The target is head decoration protein.

Target sequence: MAIKKNVVLASTGATAGYHVIGNVSIDVLSGTTVASINSYVSEETHKAGKQALQLSASIAVEGVPEENEGAVSYIHRRLIEAKPADDKPVAGQPTLYNALDRYMLAGGVIVA

Starting minibinder sequence: SNRRFLMQIDDYRAFLLPNGRVLVEFRDTKHGTDVRVEYPLRPGISLRAVRRFVLRVMRDEANQ

Backbone model:
């Protein structure tokens, strides 16, 4: 499972088209879910074992999975959400290593 | 890290963190993703309560 979207990475200026979730961290007390993102040129470069253009960048979402919703399915659903017109910061922002824009993957396509 | 192992059910491992929270870790092998869930605890936690919590995490994952 991954997200397809062409994104110009601020770190390199390179375009990444294939974004893989490495880990998911859920904090029930703060009501926050954080994903690490590994961004590749394409699905083909990922399958071929080529290096990611960017490793272990983080995106935080406000909320936790619903009852009977797995963590991986949840974070993919939330990451592709459209940016709201009056975008608001994530409440109780954790300190994130290599933090990315919350809506970097908005409108992306979830692929198996 | 000063985390203390509490129990394991299948591939789900529970630990007590220094801050008094319980951490449940597992790997979603279908997606190749590591998942960590932290829950706040009350003083005097029992292993029965930890087991119930682990079983709930497992049920939620089985239903996705």
């Amino acid at each position: 499972m991954a997200i397809k979207k062409n994104v110009v990475l601020a770190s390199t200026g390179a375009t990444a088209g294939y974004h893989v979730i490495g880990n998911v961290s859920i904090d029930v007390l703060s009501g926050t879910t954080v994903a690490s993102i590994n961004s590749y040129v394409s699905e083909e470069t990922h399958k071929a074992g080529k290096q990611a253009l960017q490793l272990s960048a983080s995106i935080a979402v406000e909320g936790v999975p619903e009852e009977n919703e797995g963590a991986v399915s949840y974070i993919h659903r939330r990451l592709i959400e459209a940016k709201p017109a009056d975008d608001k910061p994530v409440a109780g922002q954790p300190t994130l290593y290599n933090a990315l824009d919350r809506y970097m993957l908005a409108g992306g396509v979830i692929v198996a | 890290s000063n985390r203390r192992f509490l129990m394991q059910i299948d591939d789900y491992r529970a630990f007590l963190l220094p801050n008094g929270r319980v951490l449940v870790e597992f790997r979603d092998t279908k997606h190749g993703t590591d998942v960590r869930v932290e829950y706040p605890l009350r003083p005097g936690i029992s292993l029965r309560a930890v087991r119930r919590f682990v079983l709930r995490v497992m049920r939620d994952e089985a239903n996705q």

Every structure here is computed, and every outcome comes from comparing predictions rather than measurements.

## Mutant 1: D60E

Problem: D60, on the binder's helix, rests against target N68 and hydrogen-bonds to its backbone. Assume D60E is introduced. Is binding predicted to drop?

Solution: Yes, sharply. E60 touches target E67 and loses both contacts with N68. The charge is the same, so the extra length is the likely trouble.

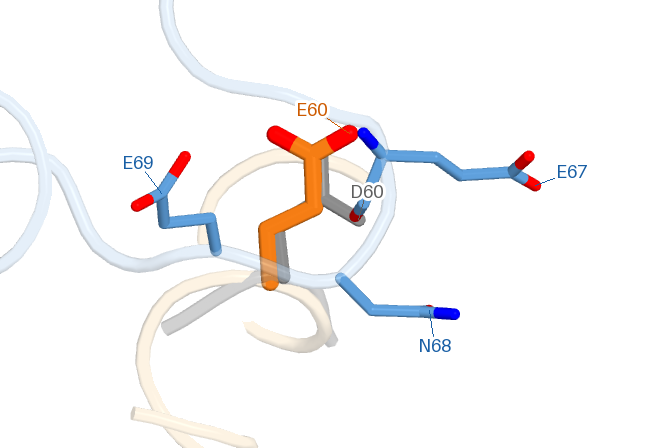
D60E near target E67, N68 and E69, with the old side chain gray, the new one orange and target residues blue. In every panel, a dashed line is a polar contact in that particular model; only those that persist from model to model count as bonds in the text.

## Mutant 2: Q64R

Problem: The binder's last residue, Q64, touches target G70 and hydrogen-bonds to S73. Would swapping the working design for the Q64R mutant improve predicted binding?

Solution: No, it is a large setback. R64 still meets target G70 but loses the bond to S73, which may suit a neutral amide better than a long, charged group.

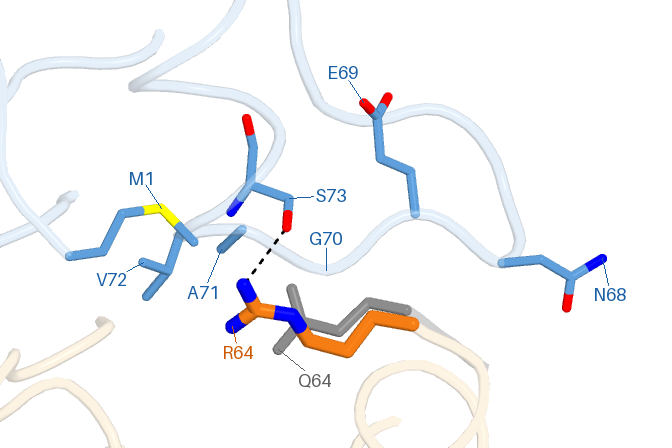
Q64R and nearby target residues, including G70 and S73.

## Mutant 3: R36L

Problem: R36, on binder strand 4, pairs its backbone with target V24 and I26 and hydrogen-bonds to S25. Does R36L leave predicted binding intact?

Solution: No, it impairs it severely. The backbone pairing survives, but leucine's side chain cannot bond to target S25, suggesting that a polar group matters here.

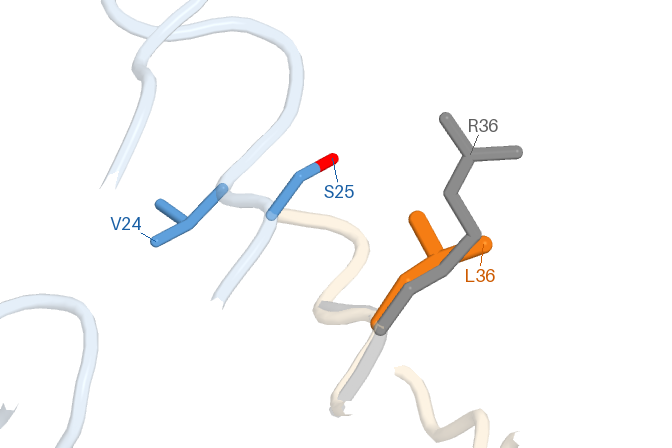
R36L beside target V24 and S25.

## Mutant 4: R21I

Problem: R21, on binder strand 3, forms a salt bridge with target D27 and leans on L29. State how R21I alters the interaction.

Solution: The predicted interaction is about as good, and the working design stays. The isoleucine has no lasting contact with the target, so arginine's contacts appear dispensable.

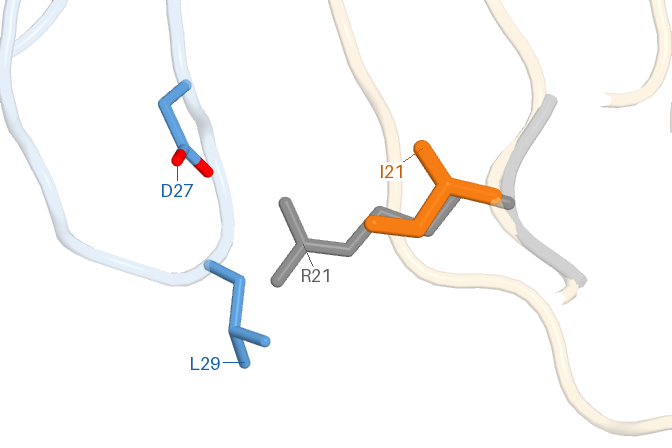
R21I with target D27 and L29.

## Mutant 5: R21K

Problem: Assume the same binder arginine, which contacts target D27 and L29, undergoes R21K. Is binding predicted to drop?

Solution: No, it is predicted to stay level, and R21 is retained. Lysine's positive charge preserves the salt bridge to target D27, while the L29 contact goes at no evident cost.

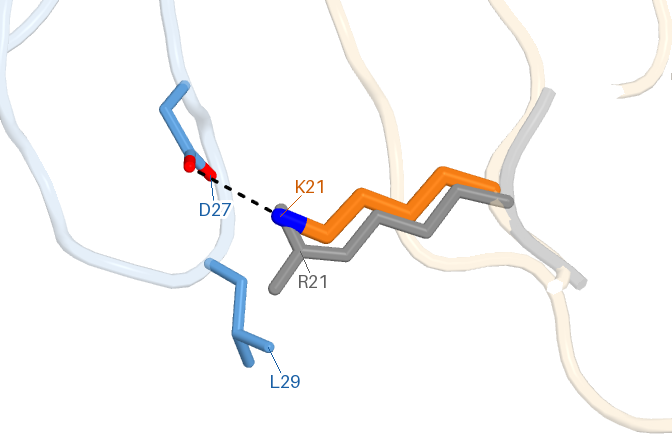
R21K with target D27 and L29.

## Mutant 6: Y39H

Problem: Y39, on binder strand 4, lies against target V28. Would adopting Y39H improve predicted binding?

Solution: No, it is a lateral change and is not kept. H39 also lies against target V28, so a smaller ring seems sufficient for this contact.

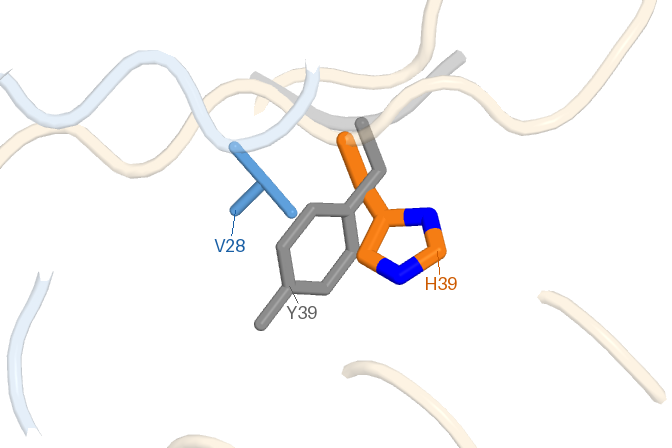
Y39H beside target V28.

## Mutant 7: H31M

Problem: H31, in a binder loop, nestles against target M1 and V72. Does H31M leave binding intact?

Solution: No, it impairs predicted binding. Methionine touches the same two residues, so the contacts do not explain the loss.

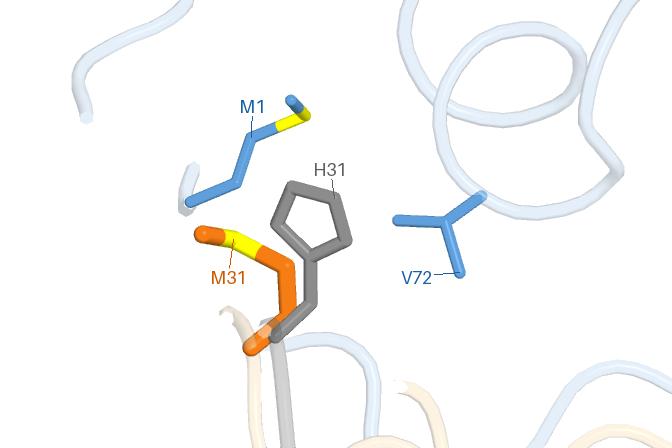
H31M with target M1 and V72.

## Mutant 8: E38D

Problem: E38, on binder strand 4, pairs its backbone with target I26 and V28 and sits near the like-charged D27. State how E38D alters the interaction.

Solution: The predicted interaction is greatly diminished. D38 keeps the same pairing and the same acidic neighbour. Its shorter side chain may favor a strand less, but the contacts reveal no cause.

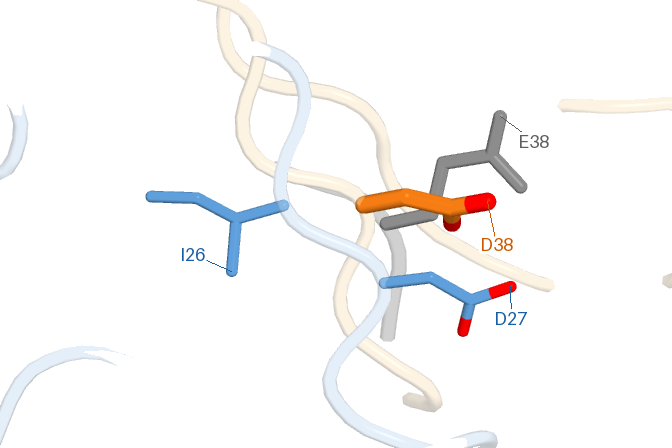
E38D beside target I26 and D27.

## Mutant 9: D34S

Problem: D34, in the binder loop before strand 4, makes backbone hydrogen bonds with target G22 and V24. Assume D34S is introduced. Is binding predicted to drop?

Solution: Yes, steeply. The mutant cannot be placed reliably on the target, so its contacts are unknown. Aspartate may help shape this loop, though that is a guess.

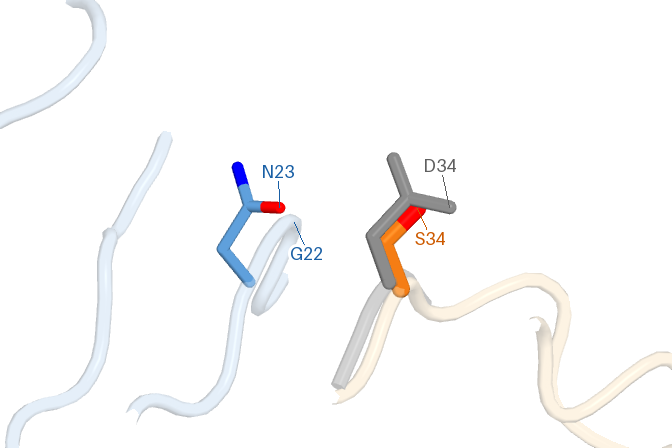
D34S near target G22 and N23.

## Mutant 10: D60F

Problem: Binder D60 touches target N68 and bonds to its backbone. Would switching to D60F improve predicted binding?

Solution: No, it is a setback. F60 lies against target E66 and E67. Binder N63 trades its bond to target N68 for one to the E67 backbone, binder E61 stops packing against target G70, and binder Q64 loses its bond to target S73. The bulky ring seems to unsettle this end of the helix.

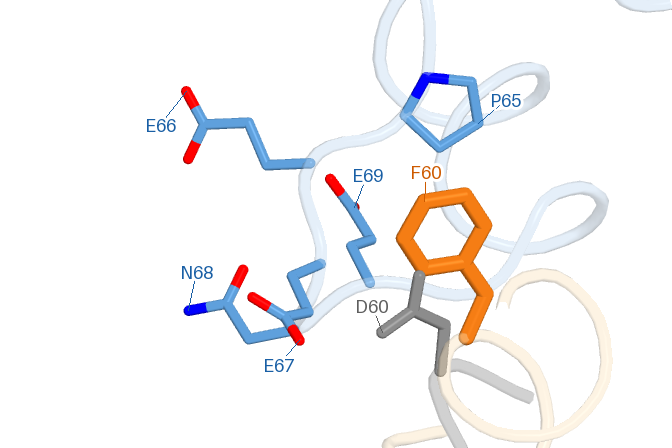
D60F beside target residues P65 through E69.

## Mutant 11: R21F

Problem: Binder R21 pairs with the charge of target D27 and touches L29. Does R21F leave binding intact?

Solution: No, predicted binding suffers. F21 only grazes target L29, binder P40 loses that residue, and binder N63 loses target N68. Since isoleucine gives up the salt bridge harmlessly, these wider disturbances are the likelier cause.

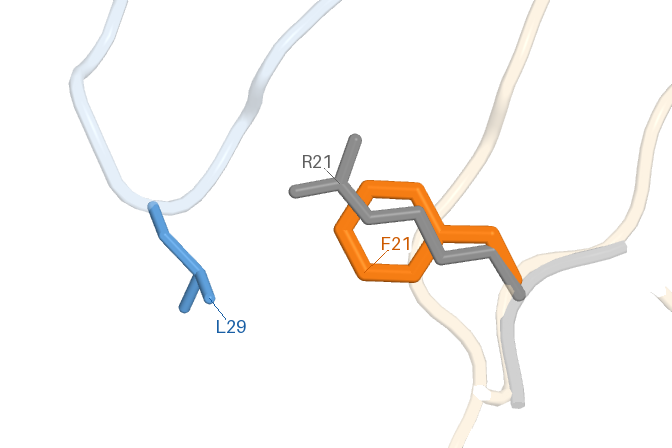
R21F near target L29, with the old binder overlaid on the new pose.

## Mutant 12: V37I

Problem: V37, on binder strand 4, sits against target I26. State how V37I alters the interaction.

Solution: The predicted interaction is enhanced, and V37I joins the working design. I37 still meets target I26. Isoleucine keeps valine's strand-friendly branching, and its extra carbon probably fills this hydrophobic contact more snugly.

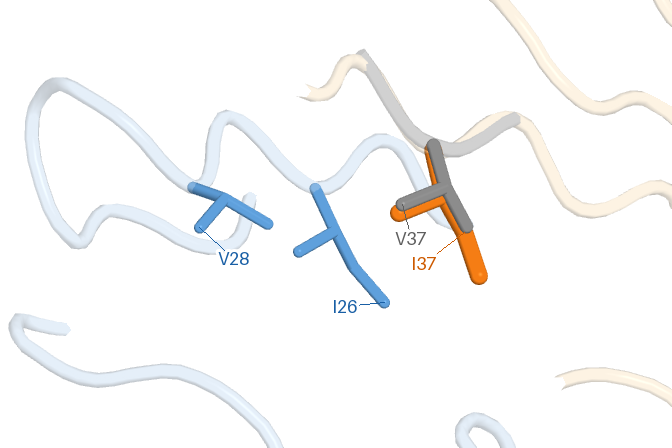
V37I with target I26 and V28.

## Mutant 13: T33N

Problem: In the working design, binder loop residue T33 bonds to the backbone of target I21 and touches I21, N23 and V72. Assume T33N is added. Is binding predicted to drop?

Solution: Yes, it is predicted to drop. The binder shifts, and N33 touches only target V20. Binder R21 and H31 lose target L29 and V72 respectively, and binder D34 loses its backbone bond to target G22. Threonine's compact, branched shape may anchor the loop in this pose.

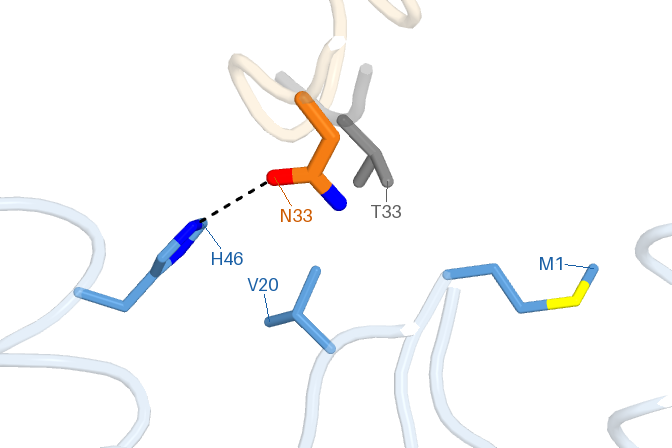
T33N with target M1, V20 and H46, the old binder overlaid on the new pose.

## Mutant 14: D60E

Problem: With V37I in place, binder D60 simply rests against target N68. Would adding D60E now improve predicted binding?

Solution: No, it is a setback. E60 only brushes target E67, N68 and G70. In both backgrounds, the shorter aspartate seems to fit this target loop better.

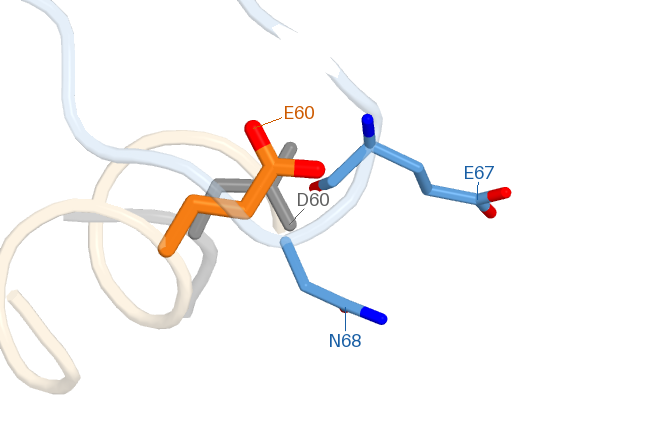
D60E beside target E67 and N68.

## Mutant 15: D34S

Problem: Binder D34 still pairs its backbone with target G22 and V24. Does D34S leave binding intact when V37I is present?

Solution: No, it badly impairs predicted binding, although S34 keeps the pairing. Binder Q64 gains a contact with target E69 and loses a bond to the S73 backbone. These distant changes hardly explain so large a loss.

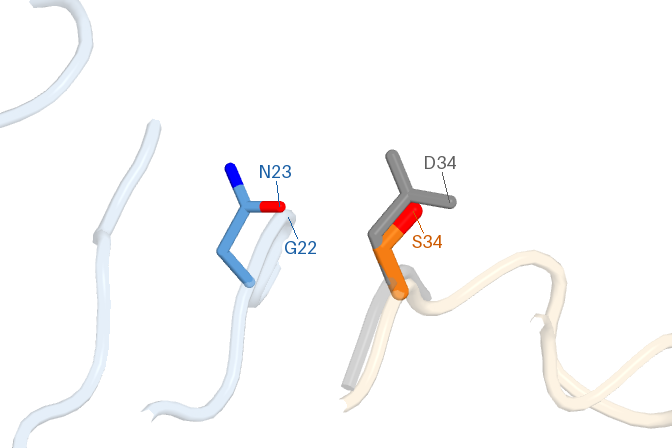
D34S beside target G22 and N23.

## Mutant 16: P40Y

Problem: P40, on binder strand 4, rests on target V28 and L29. State how P40Y alters the interaction.

Solution: The predicted interaction is greatly enhanced, and P40Y joins V37I in the working design. Y40 takes over the backbone bonds to target I26 and V28 from binder E38, as the strand pairing slides by two residues.

Binder H31 gains bonds to the target's M1 backbone and S73, binder V35 reaches target N23, and binder T33 lets go of target I21 and V72. Proline lacks the backbone NH that full strand pairing needs, so removing it may matter more than adding tyrosine's ring.

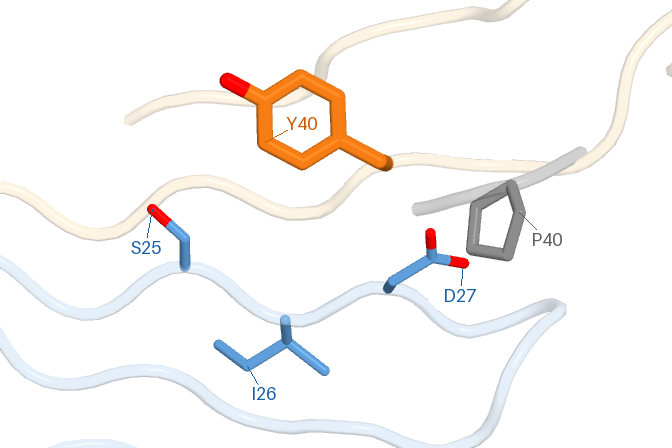
P40Y with target S25, I26 and D27, the old binder overlaid on the new pose.

## Mutant 17: H31G

Problem: Binder H31 now pairs its backbone with target M1, touches M1 and V72, and bonds to S73. Assume H31G is introduced. Is binding predicted to drop?

Solution: No, it is predicted to stay level, and H31 is retained. Glycine keeps only the backbone bond to target M1, which appears to suffice here. The loss with methionine belongs to the earlier pose, which lacks that bond.

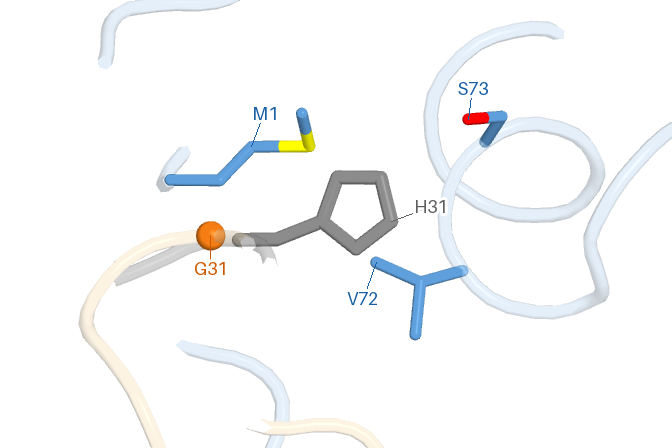
H31G with target M1, V72 and S73.

## Mutant 18: P43Y

Problem: P43, in the binder loop after strand 4, just skims target L29. Would swapping the working design for the P43Y mutant improve predicted binding?

Solution: No, it is a major setback. Y43 finds no stable partner, and the binder shifts. Its T33 again contacts target I21, N23 and V72, while its H31 and V35 lose what they gain with P40Y. This proline's rigidity may help hold the newer pose.

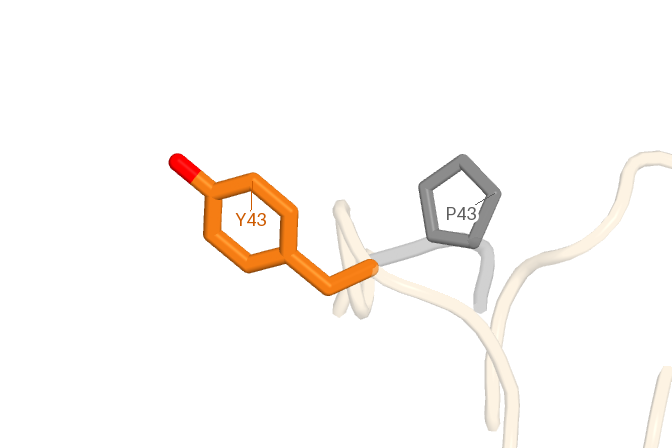
P43Y with the old binder overlaid on the new pose and no target residue near enough to draw.

## What the predictions favor

The best design carries V37I and P40Y. It is predicted to bind far better than the start, with a confidently modelled interface.

Final sequence: SNRRFLMQIDDYRAFLLPNGRVLVEFRDTKHGTDVRIEYYLRPGISLRAVRRFVLRVMRDEANQ

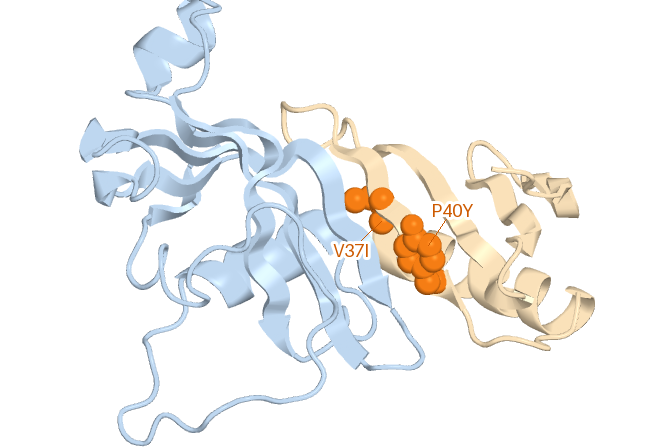
The final complex, with the target pale blue, the binder pale orange and the side chains changed by V37I and P40Y as orange spheres.

Above all, the predictions favor a binder strand paired along target G22 to V28. Binder positions 36, 38 and 40 supply the backbone bonds, with tyrosine preferred to proline at 40. Between them, binder I37 and Y39 cover hydrophobic target residues, V24 and A71 for the first and I26 for the second. Long polar side chains suit binder R36 and E38, which now bond to target N23 and S25. Leucine at 36 and aspartate at 38 fare poorly, though both are tried only in the earlier pose.

A second patch sets the end of the binder's helix against target E67 to S73. It favors a short aspartate at binder position 60 over glutamate or phenylalanine, and glutamine over arginine at 64.

In the binder's loops, the predictions favor keeping T33, D34 and P43, even where direct contacts offer little reason. Binder positions 21, 31 and 39 each tolerate some change, but phenylalanine at 21 and methionine at 31 are best avoided.